Scientist: The target is a bacterial acyl carrier protein: MDEPLFAAIRRIAADVFGVPVDQITPASSHDSIENWDSIHHLNLVLSLEHAFSVQFEPEQIQQMLSIDLVVRQVREAMARRDAGTSR

The starting antibody Fv, numbered sequentially along each chain, is: VH: QVQLQQSGPGLVKPSQTLSLTCGISGDSISSSKYSWNWLRQSPSRGLEWLGRTRPGSGGSNDYAVSMKSRITINPDTSRNQFSLQLNSVTPEDTAVYYCARALELLPGLNDGYLDVWGRGTLVTVSS VL: QSVLTQPPSASGTPGQRVTISCSGSSSNIGKYLVNWYQQVPGKPPKLLIYYNSYRPSGVSDRFSGSKSGTSASLAISGLQSEDEADYYCEALDGSGITEVFGGGTKLTVL

Predicted complex (target, then binder):
């Protein structure tokens, strides 16, 4: 787990879901966080797109089942973004 | 690329069973990304969602509450198709019937959107 | 269950901006995402806007969607004759299982 990236995503998720930051773990999921519903999932996606200057495809949004999977999707989107700008 | 092809009779007598089939080309019915849906459209009711099947993500079906007692949707993974059966039809069931693929927001949340549609099949329920 | 209310008709002249509303409740649009479909006569519906405001590839940026509270809106800028169609909003109802559609809006380009 990339600690700086996880820490940033953890803060964003806590803010979106309205829960304490320390309640968010890599295993936290839409099944374990009570108000992780459709609206909050979309708000999380929009906040991540803004914070990291990335854009997610619908299939990537669908794969954000847990915080560790969110981290993976953000990392992959940032790598794609950076490859397009550094080359 | 992905296409949905509908087949079935266009005329059904009252009290009989309406039966339609939707074939899928360019994709697999077993994909965990999608649900497979039946809808209908009539001048008096507009667009109505009838139900969905999800063979790729556990095989669960959902049906519209109003249709629940009369409707069955069956996936056939070996033929890459799914069917609609609607029992005990009346003239109020006259409509254009559509099959459609939906991409879901997140597994376990039913939110999604219907991205691929069949051409529609007019079914008339008349004596 | 839920009822999504759209005006039955809308009209505009070429180049104008037209807005089509979709009114729901706290149990449907207030909890769930809104999609929009365009239907040209004789053809099946076609996805136009998903997840309130996202536009699929191949859909003109003249189309935009938004949502506020229990209402959603589709805007069409730079109106063109090919925009003449029926437009439907769609969301889950309060059960979180059943998809419901608005009654549709027939757009006429004068």
């Amino acid at each position: 787990m990339d600690e700086p990236l996880f820490a940033a995503i953890r803060r964003i998720a806590a803010d979106v879901f309205g829960v304490p930051v320390d309640q968010i773990t890599p295993a936290s999921s839409h099944d374990s966080i009570e108000n992780w519903d459709s609206i909050h999932h979309l708000n999380l996606v929009l906040s991540l797109e803004h914070a990291f200057s990335v854009q997610f495809e619908p299939e990537q949004i669908q794969q954000m089942l847990s915080i560790d999977l969110v981290v993976r999707q953000v990392r992959e989107a940032m790598a794609r973004r950076d490859a397009g700008t550094s080359r | 690329q992905v296409q949905l092809q509908q087949s079935g009779p266009g005329l059904v007598k009252p009290s009989q069973t309406l039966s339609l089939t939707c074939g899928i080309s360019g994709d697999s019915i077993s994909s965990s990304k999608y649900s497979w849906n039946w809808l209908r459209q009539s001048p008096s009711r507009g667009l109505e969602w009838l139900g969905r099947t999800r063979p790729g993500s556990g095989g669960s079906n959902d049906y519209a509450v109003s249709m629940k007692s009369r409707i069955t949707i069956n996936p056939d993974t070996s033929r890459n198709q799914f069917s609609l059966q609607l029992n005990s039809v009346t003239p109020e069931d006259t409509a254009v019937y559509y099959c459609a693929r939906a991409l879901e927001l997140l597994p376990g949340l039913n939110d999604g959107y219907l991205d691929v549609w069949g051409r529609g099949t007019l079914v008339t329920v008349s004596s | 269950q839920s009822v999504l209310t759209q005006p039955p008709s809308a009209s505009g002249t070429p180049g104008q901006r037209v807005t089509i509303s979709c009114s729901g409740s706290s149990s449907n649009i207030g909890k769930y995402l809104v999609n929009w479909y365009q239907q040209v006569p004789g053809k099946p519906p076609k996805l136009l806007i998903y997840y309130n405001s996202y536009r699929p590839s191949g859909v003109s940026d003249r189309f935009s969607g938004s949502k506020s509270g229990t209402s959603a809106s589709l805007a069409i800028s730079g109106l063109q004759s090919e925009d003449e169609a029926d437009y439907y909003c769609e969301a889950l109802d309060g059960s979180g299982i059943t998809e419901v559609f608005g009654g549709g809006t027939k757009l006429t380009v004068l």

All structures and binding outcomes here are computed predictions, not experimental measurements.

What happens with heavy-chain p.Leu109Tyr plus light-chain p.Tyr51Leu?

Colleague: Originally, Leu109 grazes the target's Ser38 and Tyr51 grazes its Leu42. Predicted binding is weaker, so the starting sequence remains the working design. Tyr109 packs against target Asp37, while heavy-chain Leu106 trades target Gln62 for Trp36 and Asp37. The larger ring may displace CDR-H3, but either substitution could be responsible.

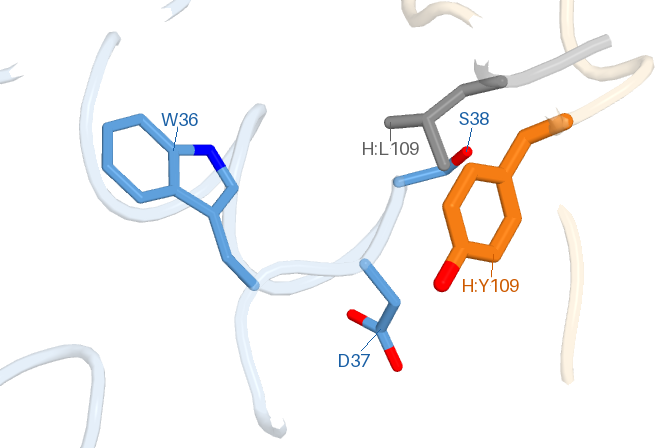
Heavy-chain p.Leu109Tyr near target Trp36, Asp37 and Ser38, with the old side chain gray, the new one orange and target residues blue. These views use one predicted model apiece and draw its polar contacts as dashes; the text follows the consensus of the predictions, so the two can differ.

Scientist: And light-chain p.Tyr51Leu with light-chain p.Tyr32Thr?

Colleague: Tyr32, in CDR-L1, brushes target Ser38 and Ile39, and Tyr51 brushes Leu42. The modelled interface deteriorates sharply. Leu51 rests against Leu42, but Thr32 only skims Ile39, and heavy-chain Leu103 loses target Pro58. Removing two rings may alter how the antibody sits.

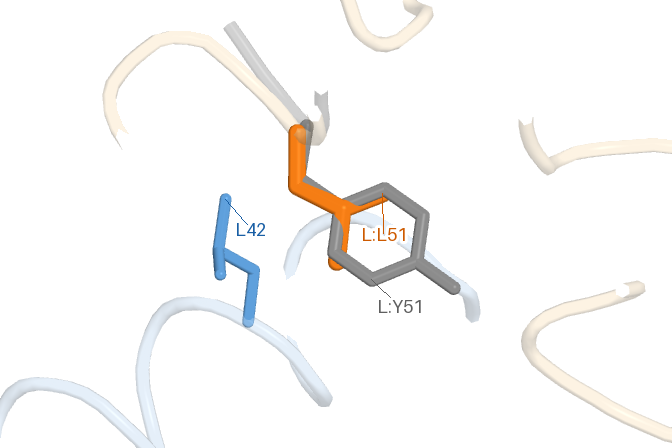
Light-chain p.Tyr51Leu beside target Leu42.

Scientist: What about light-chain p.Pro56Ala, in CDR-L2?

Colleague: Pro56 makes no lasting target contact. Predicted binding is essentially unchanged, and the working design keeps proline. Alanine makes no lasting contact either, so this position probably contributes little.

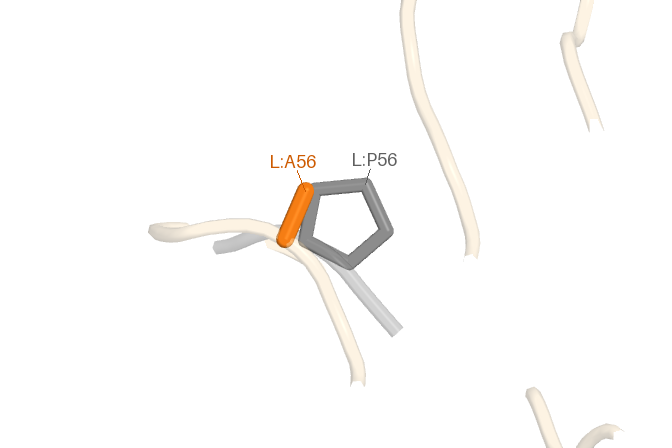
Light-chain p.Pro56Ala, with no target residue close enough to draw.

Scientist: In the same loop, Asn52 lightly touches target Leu42. How does light-chain p.Asn52Ser fare?

Colleague: It is predicted to be very damaging. Ser52 has no stable target contact, although neighboring Tyr51 now packs against Leu42. So small a contact loss hardly explains the outcome; asparagine may help shape the loop.

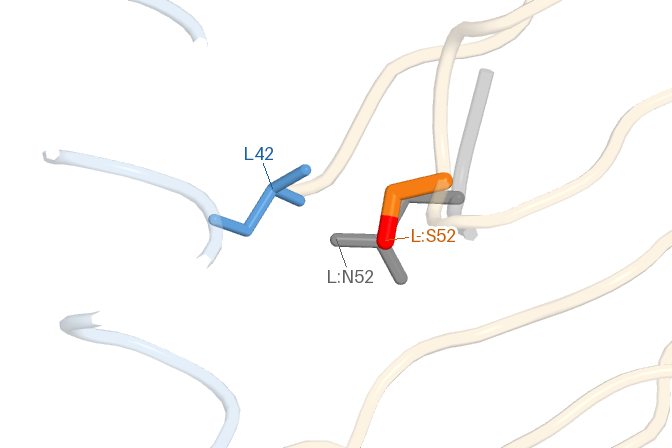
Light-chain p.Asn52Ser near target Leu42.

Scientist: Suppose the heavy chain carries p.Tyr34Arg and p.Leu103Phe.

Colleague: Tyr34, in CDR-H1, skims target Glu59, and Leu103, in CDR-H3, lies against Pro58. Predicted binding is greatly reduced. No reliable binding arrangement emerges, so contacts cannot tell us which substitution is at fault.

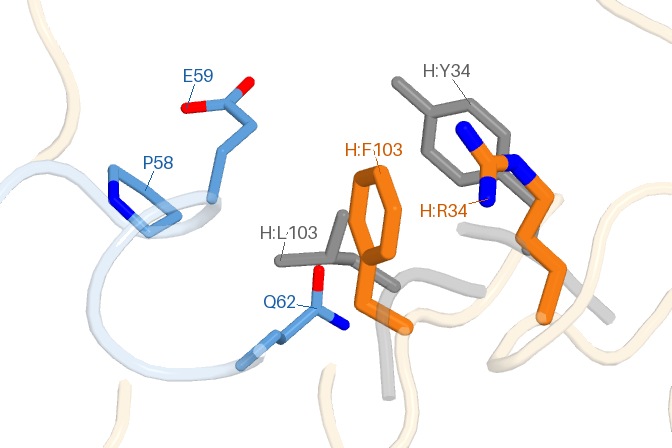
Heavy-chain p.Leu103Phe and p.Tyr34Arg with target Pro58, Glu59 and Gln62.

Scientist: What of heavy-chain p.Pro107Leu with light-chain p.Tyr54Leu?

Colleague: Pro107 sits against target Leu65. Tyr54 covers target Leu42 and Leu46 and hydrogen-bonds to Glu49. This variant is predicted to bind far more weakly, and its placement is uncertain. Leucine offers neither tyrosine's hydroxyl nor proline's backbone restraint, and either loss could matter.

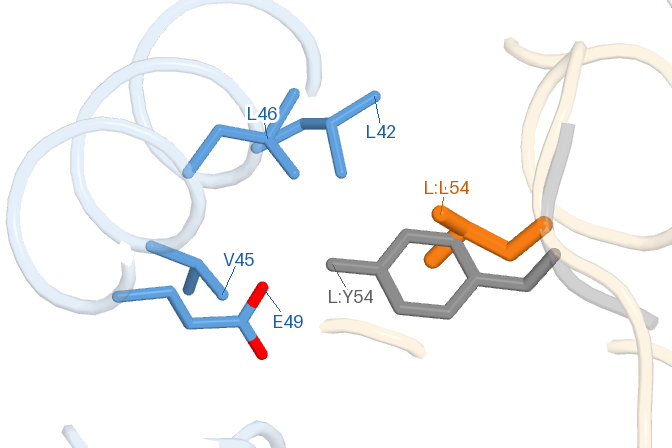
Light-chain p.Tyr54Leu with target Leu42, Val45, Leu46 and Glu49.

Scientist: And heavy-chain p.Leu103Val alongside light-chain p.Tyr51Asp?

Colleague: Leu103 contacts target Pro58, while Tyr51 just reaches Leu42. Predicted binding is much weaker, with no dependable model of the complex. Valine may be too short, or aspartate's charge may be unwelcome beside a hydrophobic leucine.

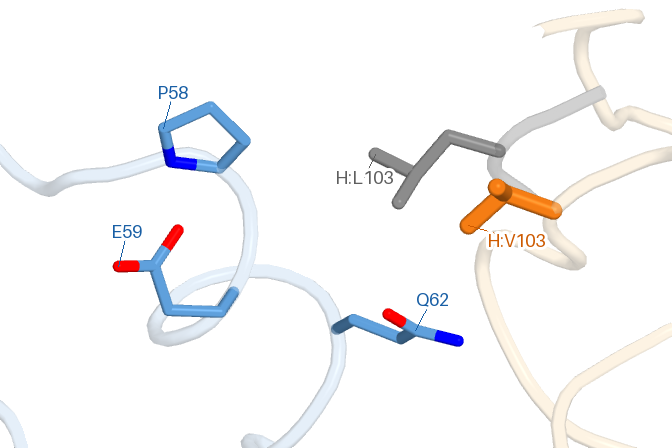
Heavy-chain p.Leu103Val with target Pro58, Glu59 and Gln62.

Scientist: What does light-chain p.Tyr32Asn do alone?

Colleague: It replaces the ring brushing target Ser38 and Ile39, and is predicted to be severely damaging. The antibody has no convincing placement. Since this is the only substitution, Tyr32 apparently matters more than its faint contacts suggest.

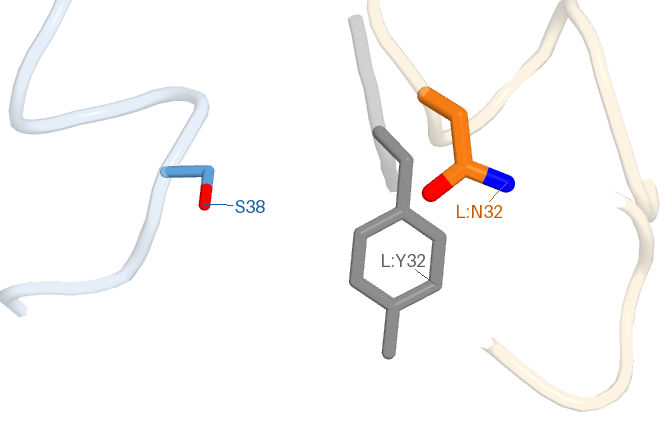
Light-chain p.Tyr32Asn near target Ser38.

Scientist: And the longer amide, light-chain p.Tyr32Gln?

Colleague: The same light contacts with Ser38 and Ile39 are at stake. Predicted binding is again greatly reduced, and the arrangement is unresolved. Neither amide replaces tyrosine, perhaps because a flat ring supports the loop.

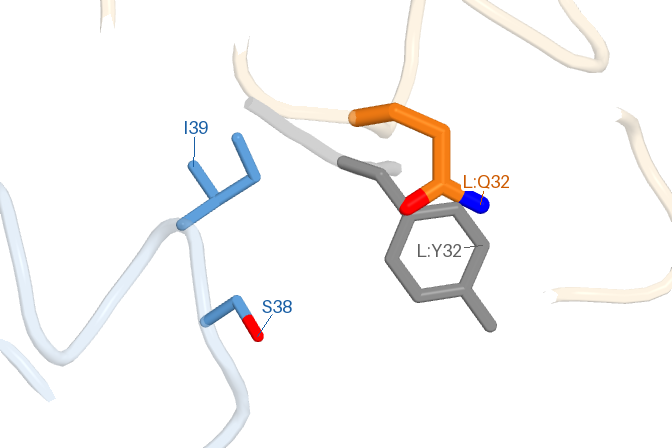
Light-chain p.Tyr32Gln near target Ser38 and Ile39.

Scientist: What follows from heavy-chain p.Leu105Ser?

Colleague: Leu105, in CDR-H3, nestles against target Ser38 and His41. The modelled interface deteriorates badly, leaving no trustworthy arrangement. Small, polar serine probably cannot fill the space leucine occupies against that helix.

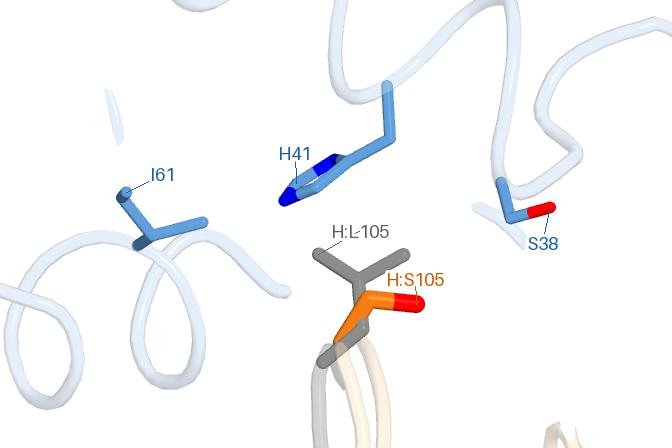
Heavy-chain p.Leu105Ser with target Ser38, His41 and Ile61.

Scientist: How about heavy-chain p.Leu103Phe with light-chain p.Tyr32His?

Colleague: Leu103 rests on target Pro58, and Tyr32 grazes Ser38 and Ile39. Predicted binding is stronger, and this becomes the working design. Phe103 spans Pro58, Glu59 and Gln62, His32 skims Ile39, and light-chain Tyr51 packs against Leu42. Phenylalanine plausibly covers more helix surface while histidine preserves a ring, though their contributions are not separated. The earlier setback with Phe103 may therefore reflect its partner, heavy-chain Arg34.

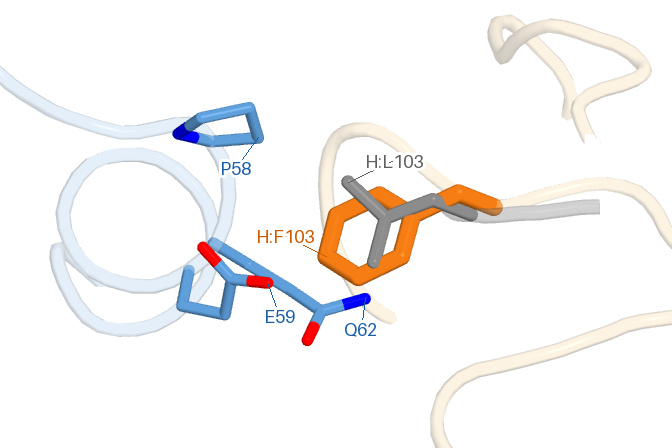
Heavy-chain p.Leu103Phe with target Pro58, Glu59 and Gln62.

Scientist: From there, what does heavy-chain p.Phe103Ala do?

Colleague: It removes the ring spanning Pro58, Glu59 and Gln62. The variant is predicted to bind much more weakly. Ala103 only just reaches Gln62, and heavy-chain Pro107 loses a backbone hydrogen bond to target His30. This single substitution supports a need for bulk at 103.

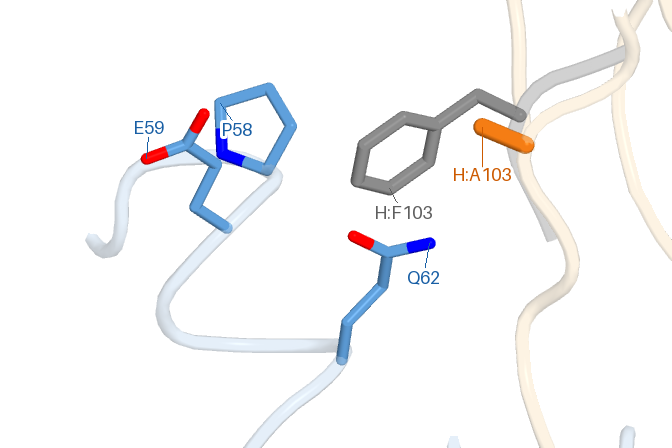
Heavy-chain p.Phe103Ala with target Pro58, Glu59 and Gln62.

Scientist: And next door, heavy-chain p.Ala102Leu?

Colleague: Ala102 has no persistent target contact. The substitution is predicted to be advantageous and joins the working design. Leu102 has none either, so contacts do not explain the gain. It might brace CDR-H3 from within the antibody.

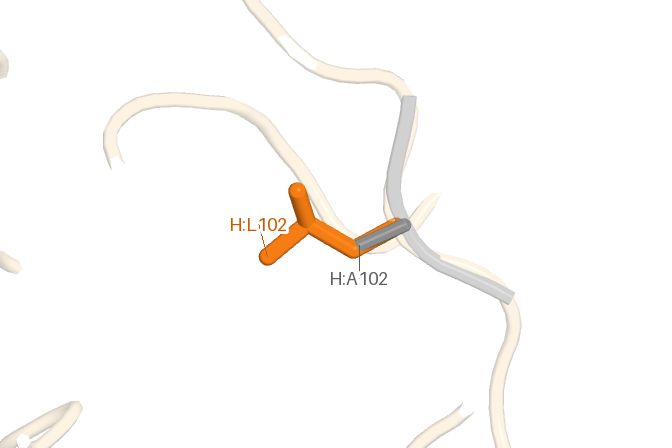
Heavy-chain p.Ala102Leu, with no target residue close enough to draw.

Scientist: What about heavy-chain p.Ser57Gly, in CDR-H2?

Colleague: Ser57 does not consistently touch the target. The substitution is predicted to be tolerated, with no clear gain, and is not carried forward. Glycine also stays clear, so added flexibility here seems unimportant.

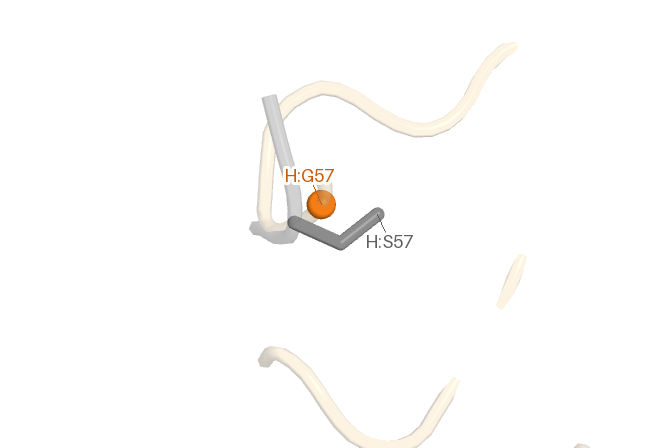
Heavy-chain p.Ser57Gly, with no target residue near enough to show.

Scientist: How does heavy-chain p.Phe103Tyr fare with light-chain p.Leu33Val?

Colleague: Phe103 covers target Pro58, Glu59 and Gln62, while Leu33 meets Ile39 and Leu42. Predicted binding is far weaker. Tyr103 hydrogen-bonds to Gln62 but stops packing against Glu59, and Val33 merely grazes Leu42. Heavy-chain Pro107 also loses Leu65, and light-chain Tyr54 loses Leu42. Lost hydrophobic packing probably outweighs the new bond, whichever substitution drives it.

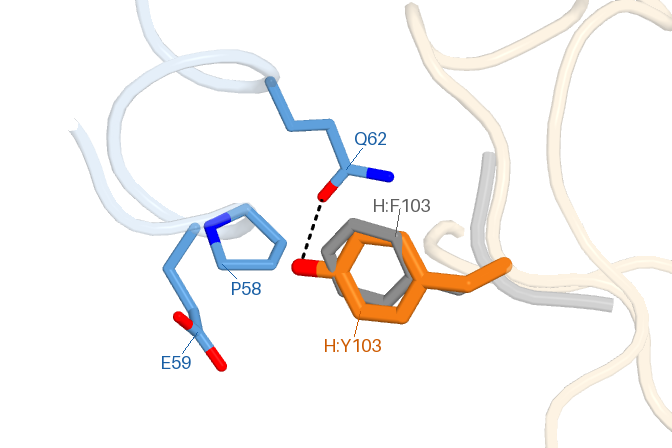
Heavy-chain p.Phe103Tyr with target Pro58, Glu59 and Gln62.

Scientist: And heavy-chain p.Asp111Gly with light-chain p.Asn52Asp?

Colleague: Asp111 packs against and hydrogen-bonds to target Ser38; Asn52 brushes Leu42. The pair is predicted to be highly damaging. Gly111 loses hold of the target, while Asp52 still brushes Leu42. The missing hydrogen bond is a plausible cause, but so is replacing Asn52, which proved sensitive on its own.

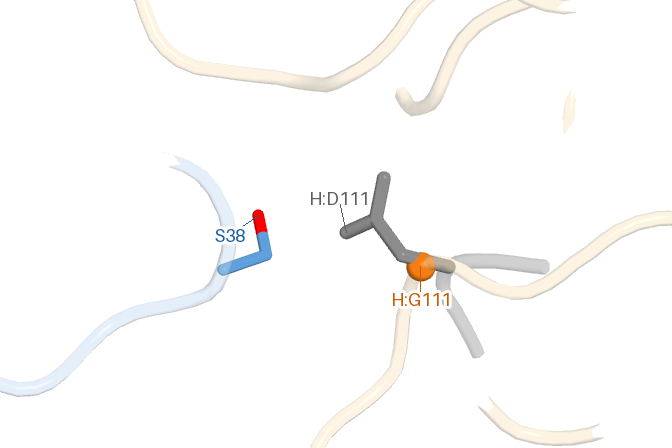
Heavy-chain p.Asp111Gly near target Ser38.

Scientist: What happens with heavy-chain p.Glu104Leu?

Colleague: Glu104 hydrogen-bonds to target Gln62 through its backbone. The modelled interface improves, and the working design takes Leu104. The bond survives, while target Ser38 gains packing from heavy-chain Leu109 and a backbone hydrogen bond with light-chain Lys31. Removing a negative charge may suit this acidic target, or leucine may settle the loop differently.

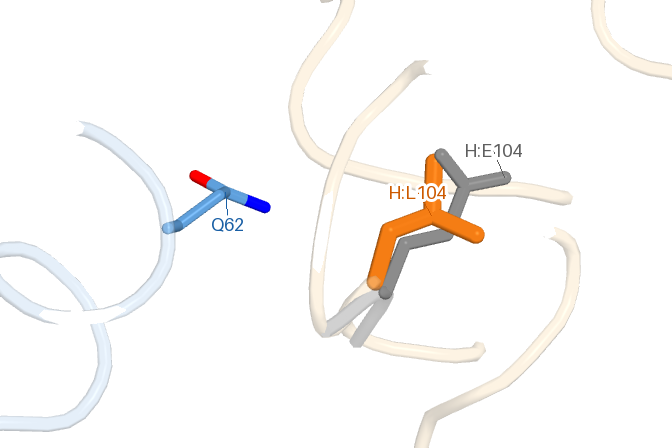
Heavy-chain p.Glu104Leu beside target Gln62.

Scientist: And heavy-chain p.Leu104Gln with heavy-chain p.Leu106Asn?

Colleague: Leu104 makes that backbone bond, and Leu106 lies against target His30 and His41. Predicted binding is reduced, so both leucines stay. Gln104 keeps the bond, but Asn106 shifts to Gln62 and Leu65, and both recently gained Ser38 contacts disappear. The loop may prefer nonpolar side chains at one or both positions.

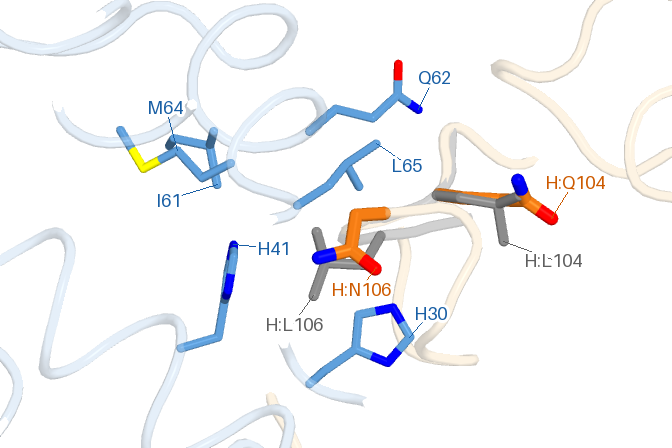
Heavy-chain p.Leu106Asn and p.Leu104Gln with target His30, His41, Ile61, Gln62, Met64 and Leu65.

Scientist: Which design is best overall?

Colleague: The one carrying heavy-chain p.Ala102Leu, p.Leu103Phe and p.Glu104Leu with light-chain p.Tyr32His. It is predicted to bind far more tightly than the starting design, with a confidently modelled interface.

Its sequence is: VH: QVQLQQSGPGLVKPSQTLSLTCGISGDSISSSKYSWNWLRQSPSRGLEWLGRTRPGSGGSNDYAVSMKSRITINPDTSRNQFSLQLNSVTPEDTAVYYCARLFLLLPGLNDGYLDVWGRGTLVTVSS VL: QSVLTQPPSASGTPGQRVTISCSGSSSNIGKHLVNWYQQVPGKPPKLLIYYNSYRPSGVSDRFSGSKSGTSASLAISGLQSEDEADYYCEALDGSGITEVFGGGTKLTVL

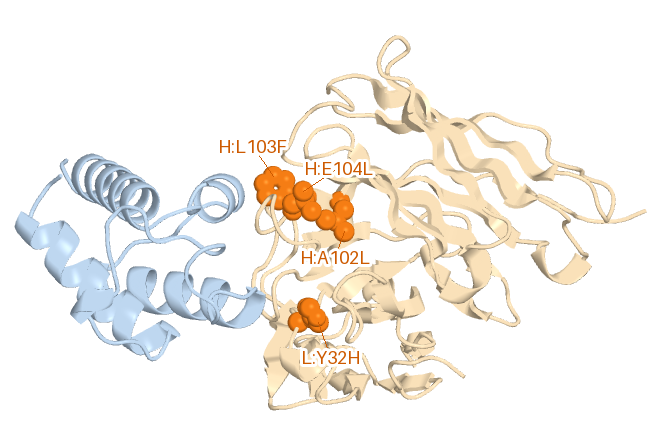
The final complex, with the target pale blue, the binder pale orange and side chains that differ from the start as orange spheres.

Scientist: What does this target want from a binder?

Colleague: The predictions favor a largely hydrophobic CDR-H3 with a few polar anchors. On the heavy chain, that means phenylalanine at 103 across target Pro58, Glu59 and Gln62, leucines at 105 and 106 around His41, and Pro107 against Leu65. Leucine is also favored at 102 and 104, apparently indirectly. Heavy-chain Asp111 hydrogen-bonds to target Ser38, while Lys33 and Leu104 make backbone hydrogen bonds with Gln62.

On the light chain, Leu33, Tyr51 and Tyr54 cover target Leu42, with Tyr54 also reaching Leu46 and bonding to Glu49, and framework Tyr50 rests on Pro58.

The clearest things to avoid are small side chains at heavy-chain 103 or 105, amides in place of the ring at light-chain 32, and serine at light-chain 52. Paired substitutions also argue, less decisively, against trimming the other contacting side chains or putting negative charge beside target Leu42.